# Substitutions in a minibinder against RelE

The target is the addiction module toxin RelE, from Gammaproteobacteria.

Target sequence: MANITQILQTPTFKKAVKKLHKNQKTDLDNAIKELMKEPLLGEQKKGDLSFLRVHKFKMVKQLTLLGYSYEDGTVTLELMALGSHENFYRDVKNIF

Starting binder sequence: SYVVDQLIELFKELNRAFPEATSVGELKRKEKTYYKKADALYKMGMADPNMSSPTKELVEFFFEDFKEYVDDLSKEQKEKIRKANQ

Computed backbone of the complex, before any changes:
């Protein structure tokens, strides 16, 4: 069982969260709790994108992508991107 | 990158086009159309000798997730069509 003791947020992630309503934030909180229990749950991307894992969940009935990094055997989860497919991919594109 | 930008645009199109389908037949035609568009962009990206490795990985990621999203949207819209016909 993973022991996550630190959660970091990038400016991109913080900006996305600022736009959320209370019921959306509740669904996000539940998804983050799930990742704290199972930080390997998100699909790890390949090659030069291997720092990125993507977890899919429903936020007020909308399929939502949560991008994060986690190194197995560590205690830190870094939240990097959040949104619908279009918005999420636009944010991920801008990382490069 | 043109390919990356066009794939992102296709996601936007899906969000508008799939909820408009009122029959399973129309939905199946949309699936085929968008799979074809995405596949063409993927092939264009993979064939580009000047595209960086990180960008090719991004194109591959977007293409695979695009196909999964088409399936998800189709399942959701198919259910809405069934309920509307009850």

All structures and outcomes here are computed predictions, plausible but untested by measurement.

Step 1. F11Y and E68K together lower predicted affinity. In the starting binder, Phe11 rests against target His85 and Tyr89, and Glu68 forms a salt bridge with target Lys56. The variant cannot be placed reliably, but a lysine facing Lys56 would plausibly be repelled. The start remains the running best.

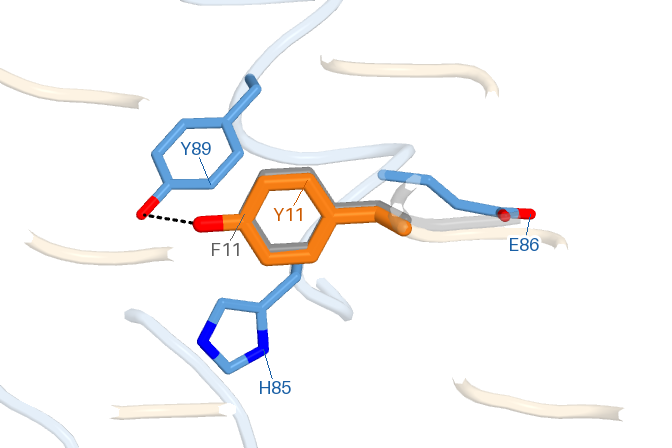
F11Y beside target His85, Glu86 and Tyr89, with the old side chain gray, the new one orange and target residues blue. These views use one predicted model apiece and draw its polar contacts as dashes; some don't hold up in repeat predictions, and the text doesn't count them.

Step 2. With E57L and Y69N, predicted affinity is lower. Binder Glu57 lies against target loop residues Gly47 and Leu49, while binder Tyr69 covers target Leu63 and His85. The new contacts are uncertain, though a small, polar asparagine probably cannot replace the ring.

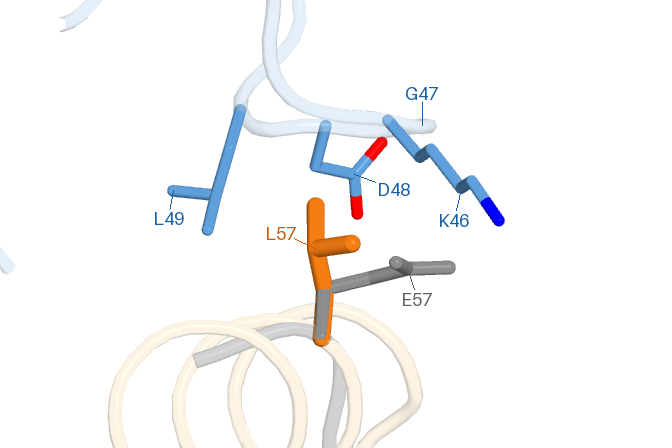
E57L, laid onto the earlier design's pose, near target Gly47, Asp48 and Leu49.

Step 3. K12R with L58N gives much lower predicted affinity. Binder Lys12 touches target Glu86, and binder Leu58 sits among target Leu49, Lys93 and Phe96. No dependable pose emerges for the variant. Arginine preserves the charge, so the likelier cost is putting a polar amide in leucine's largely hydrophobic surroundings.

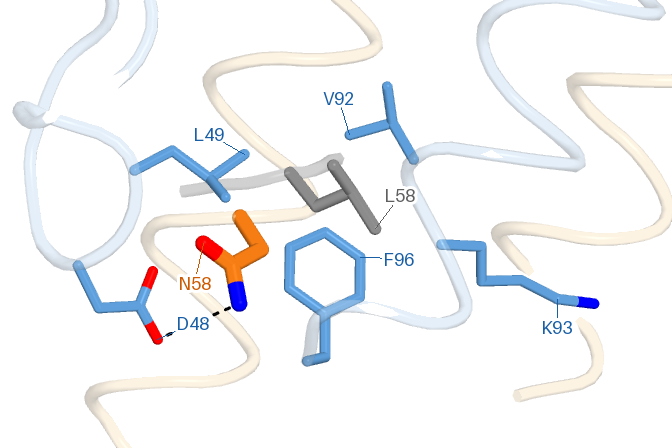
L58N among target Leu49, Val92, Lys93 and Phe96.

Step 4. Pairing K12M with Y69N lowers predicted affinity. The binder's placement is uncertain, leaving the old contacts with target Glu86, Leu63 and His85 in doubt. Y69N is shared with step 2, which casts suspicion on it without isolating it.

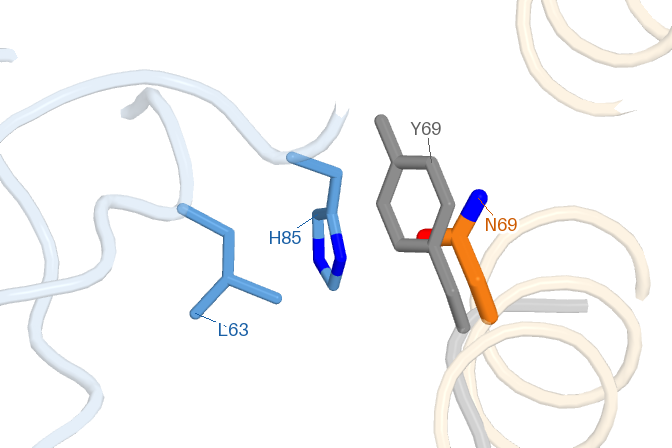
Y69N beside target Leu63 and His85.

Step 5. After E57T and F62M, both in binder helix 3, predicted affinity is much higher. Thr57 keeps target Leu49 but leaves Gly47, and Met62 meets target Tyr89 as phenylalanine did. Elsewhere, binder Asn15 and Ser53 gain hydrogen bonds to target Glu86 and Asp48, respectively, and binder Leu58 reaches Tyr89, although binder Phe61 loses target Phe88. Removing a negative charge near Asp48 may help, as may a more flexible side chain against Tyr89. Both substitutions carry forward.

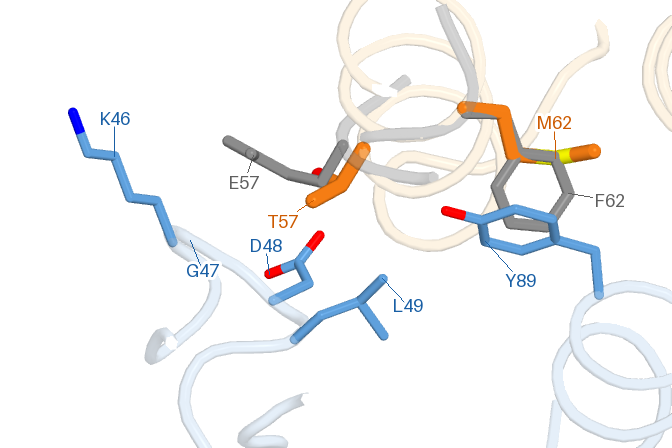
E57T and F62M with target Gly47, Asp48, Leu49 and Tyr89.

Step 6. K12G and D72Y raise predicted affinity. Binder Asp72 had no steady partner, whereas Tyr72 lies against target Leu63. Binder Gly12 only grazes target Glu86, and the hydrogen bond from binder Asn15 disappears. The added hydrophobic contact plausibly outweighs these losses, and this variant becomes the running best.

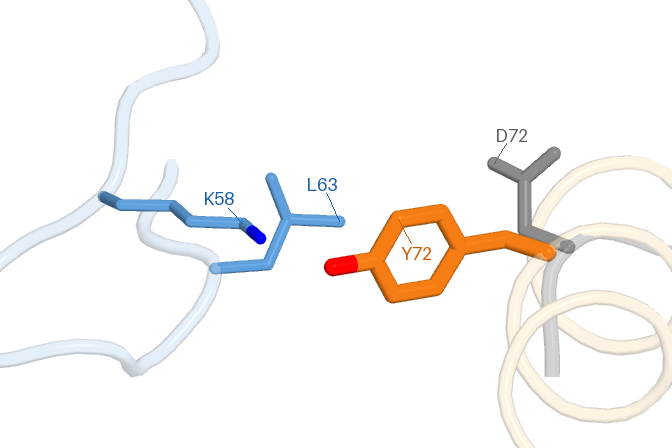
D72Y beside target Lys58 and Leu63.

Step 7. With F61W and M62W, predicted affinity is lower. Binder Trp61 keeps target Lys45 and Leu49 and adds Leu52, Val54, Phe88 and Tyr89, while binder Trp62 adds target Val92. However, binder Leu58 loses target Tyr89 and Lys93, suggesting that the bulky rings gain their contacts at a neighbor's expense.

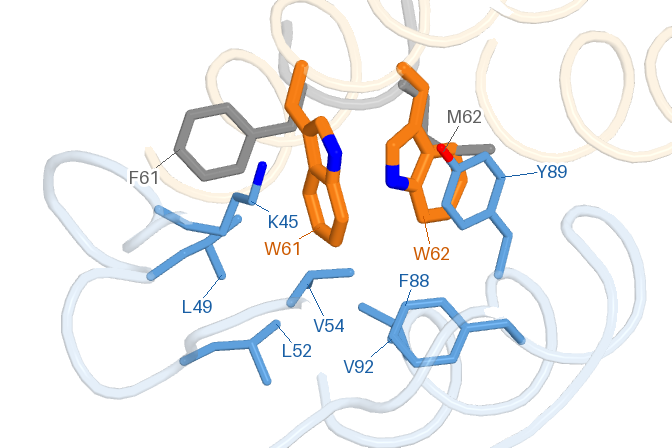
F61W and M62W among target Lys45, Leu49, Phe88, Tyr89 and Val92.

Step 8. Y69M plus Y72F yields lower predicted affinity. Binder Met69 holds target His85 but gives up Leu63, which binder Phe72 still touches. Loss of the ring at 69 may be responsible, though the missing hydroxyl at 72 could also matter.

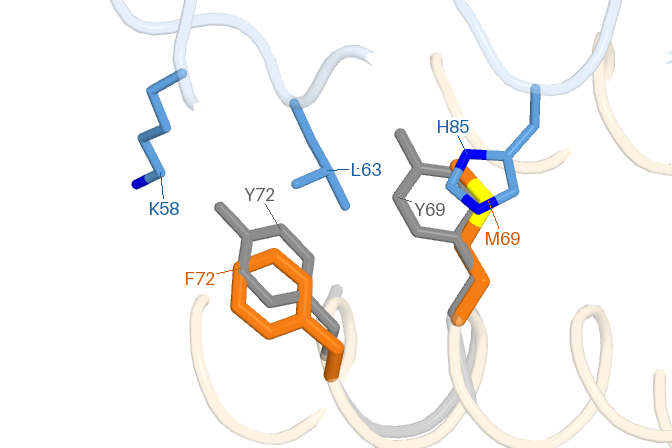
Y69M and Y72F near target Lys58, Leu63 and His85.

Step 9. Combining I8M and M62W makes predicted affinity much lower. In binder helix 1, Ile8 spans target Glu86, Tyr89, Arg90 and Lys93; Met8 retains only Glu86 and Arg90. Binder Trp62 stays on Tyr89, but binder Asp5 loses its salt bridge to Lys93. Tryptophan may crowd this region and dislodge helix 1.

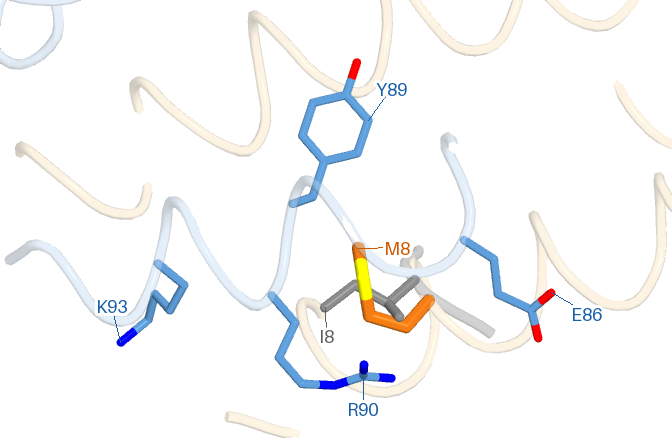
I8M beside target Glu86, Tyr89, Arg90 and Lys93.

Step 10. E9L and T57V leave predicted affinity about the same. Binder Leu9 removes a negative charge near target Glu86 but finds no lasting contact. Binder Val57 meets target Leu49 as the similarly shaped threonine does, suggesting that the hydroxyl is dispensable here. Neither substitution is kept.

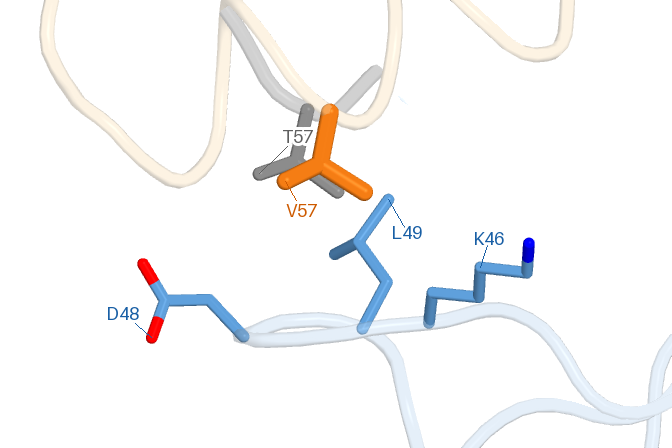
T57V near target Lys46, Asp48 and Leu49.

Step 11. For I8Q with Y69E, predicted affinity is much lower. Binder Gln8 hydrogen-bonds to the backbone of target Tyr89 and Arg90, and binder Asp5 switches its salt bridge from target Lys93 to Arg90. Binder Glu69 keeps target His85, but both it and binder Tyr72 lose target Leu63. The new polar bonds apparently cannot repay the lost hydrophobic packing.

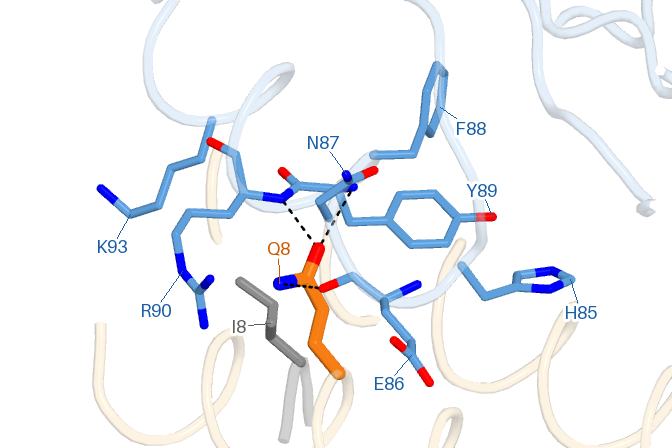
I8Q with target Glu86, Asn87, Tyr89, Arg90 and Lys93.

Step 12. N15D and F61M give higher predicted affinity. Binder Met61 retains target Lys45 and Leu49 and adds Tyr89, while binder Thr57 gains a hydrogen bond to target Asp48. Binder position 15, previously without a steady partner, now just brushes target Ser84. A closer fit by flexible methionine is plausible, although the substitutions are not tested apart. Both enter the running best.

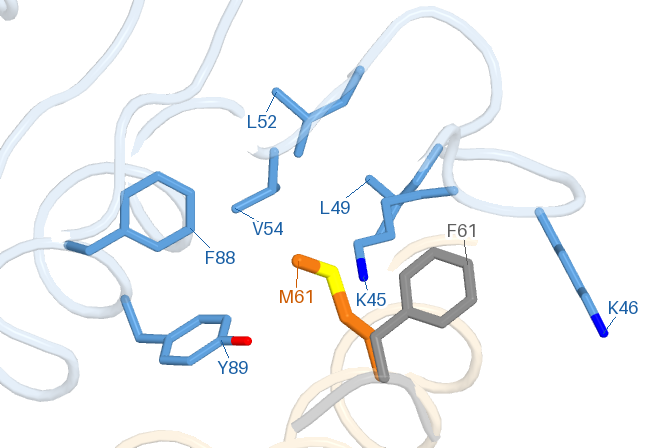
F61M among target Lys45, Leu49, Val54, Phe88 and Tyr89.

Step 13. With I8P and F11P, predicted affinity is far lower. Binder Pro8 keeps target Tyr89 but loses Glu86 and Arg90, and binder positions 11 and 58 both lose Tyr89. Proline lacks the backbone hydrogen that a helix needs for bonding, so these substitutions probably distort helix 1.

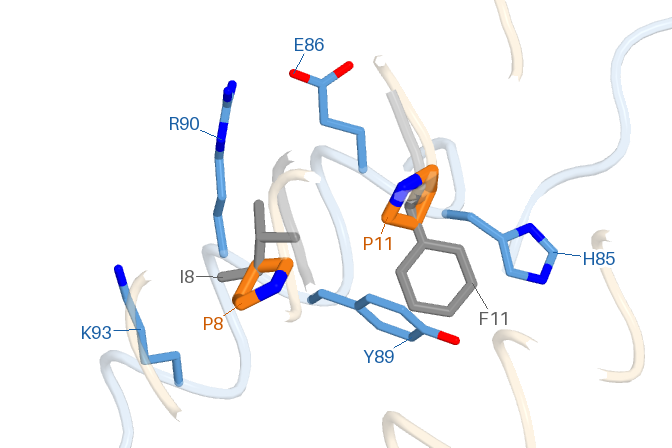
I8P and F11P near target His85, Glu86, Tyr89 and Arg90.

Step 14. G12T and T57Y make little difference to predicted affinity. Binder Thr12 contacts target Glu86 more fully than glycine does. Binder Tyr57 spreads along the target loop from Lys46 to Leu49 but lacks threonine's hydrogen bond to Asp48. Gains and losses may cancel, and the running best stands.

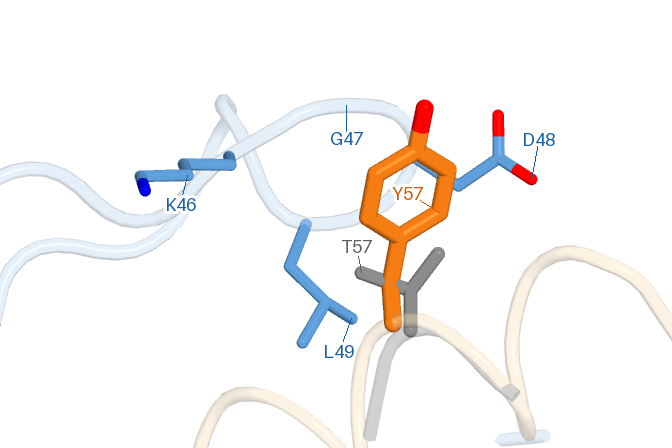
T57Y along target Lys46, Gly47, Asp48 and Leu49.

Step 15. After Y69F and E76V, predicted affinity is essentially unchanged. Binder Phe69 preserves the contacts with target Leu63 and His85, suggesting that the ring matters more than its hydroxyl. Binder Val76 forfeits a salt bridge to target Lys58 at no evident net cost. Neither carries forward.

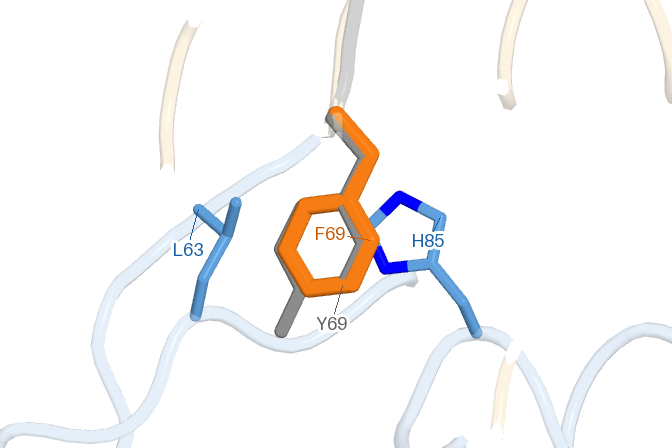
Y69F beside target Leu63 and His85.

Step 16. I8Y together with P54H lowers predicted affinity. Binder Tyr8 loses target Glu86, while binder His54 gains a hydrogen bond to target Asp48 but leaves Phe96. Binder Val4 and Asp5 lose target Lys93, and binder Ser53 no longer bonds to Asp48. The larger rings may displace their neighbors.

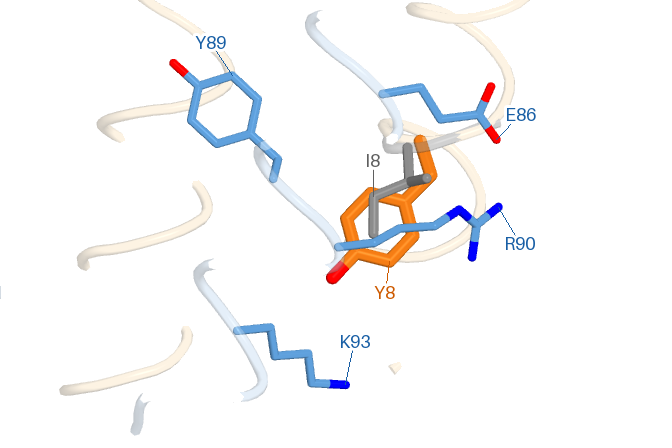
I8Y near target Glu86, Tyr89, Arg90 and Lys93.

Step 17. With I8M and Y69H, predicted affinity holds roughly level. Binder Met8 keeps target Tyr89 and Arg90 but not Glu86, and binder His69 keeps target His85 but not Leu63. Methionine's tolerance here points toward M62W, or the combination, as the problem in step 9, although the backgrounds differ. The running best is retained.

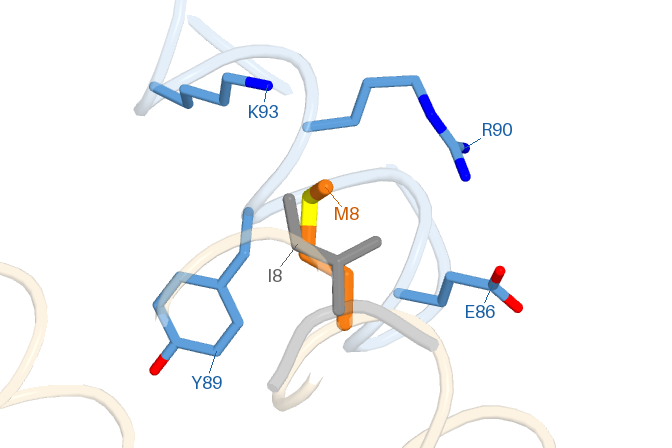
I8M with target Glu86, Tyr89, Arg90 and Lys93.

Step 18. E9K and P54I leave predicted affinity about where it was. Binder Lys9 forms no steady pair with target Glu86. Binder Ile54 keeps proline's contacts with target Asp48 and Phe96, adding Leu49 and a backbone hydrogen bond to Asp48. Binder Thr57 loses its own bond to Asp48, perhaps offsetting the gain. Neither substitution is adopted.

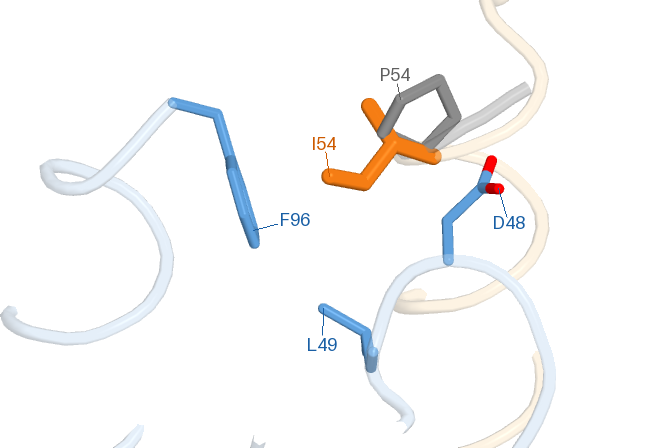
P54I beside target Asp48, Leu49 and Phe96.

The highest-ranked variant is that of step 12, with much higher predicted affinity than the start. It carries K12G, N15D, E57T, F61M, F62M and D72Y.

Final binder sequence: SYVVDQLIELFGELDRAFPEATSVGELKRKEKTYYKKADALYKMGMADPNMSSPTKTLVEMMFEDFKEYVDYLSKEQKEKIRKANQ

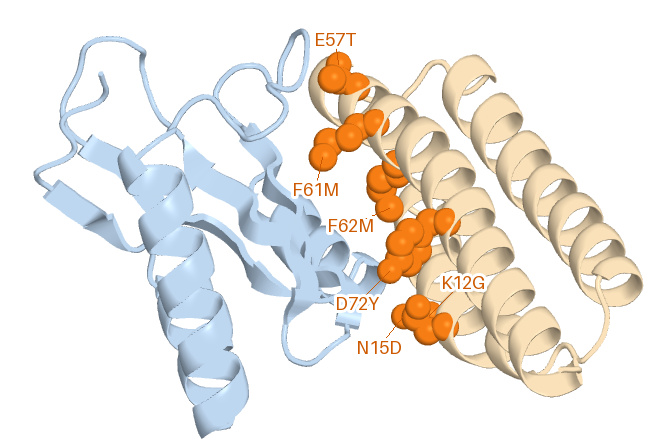
The final complex, with the target pale blue, the binder pale orange and side chains that differ from the start as orange spheres.

The predictions favor a hydrophobic core around target Tyr89 and Leu49, supplied by binder Ile8, Phe11, Leu58, Met61 and Met62. Beside it, they favor aromatic rings at binder positions 69 and 72, covering target His85 and Leu63. Binder position 57 appears to suit an uncharged residue, with threonine, valine and tyrosine all accommodated, and position 54 accepts proline or isoleucine against target Phe96.

Polar contacts surround this core in the model. Binder Asp5 pairs with target Lys93, binder Ser53 bonds to target Asp48, and binder Asp65 and Glu68 pair with target Lys56. Asp65 also hydrogen-bonds to target His85 and Tyr89, though no substitution tests its importance.

Because the substitutions come in pairs, individual preferences remain inferences. Within that limit, the predictions favor avoiding proline within helix 1, tryptophan at 61 and 62, glutamine or tyrosine at 8, a polar residue at 58, a positive charge at 68 and a nonaromatic residue at 69.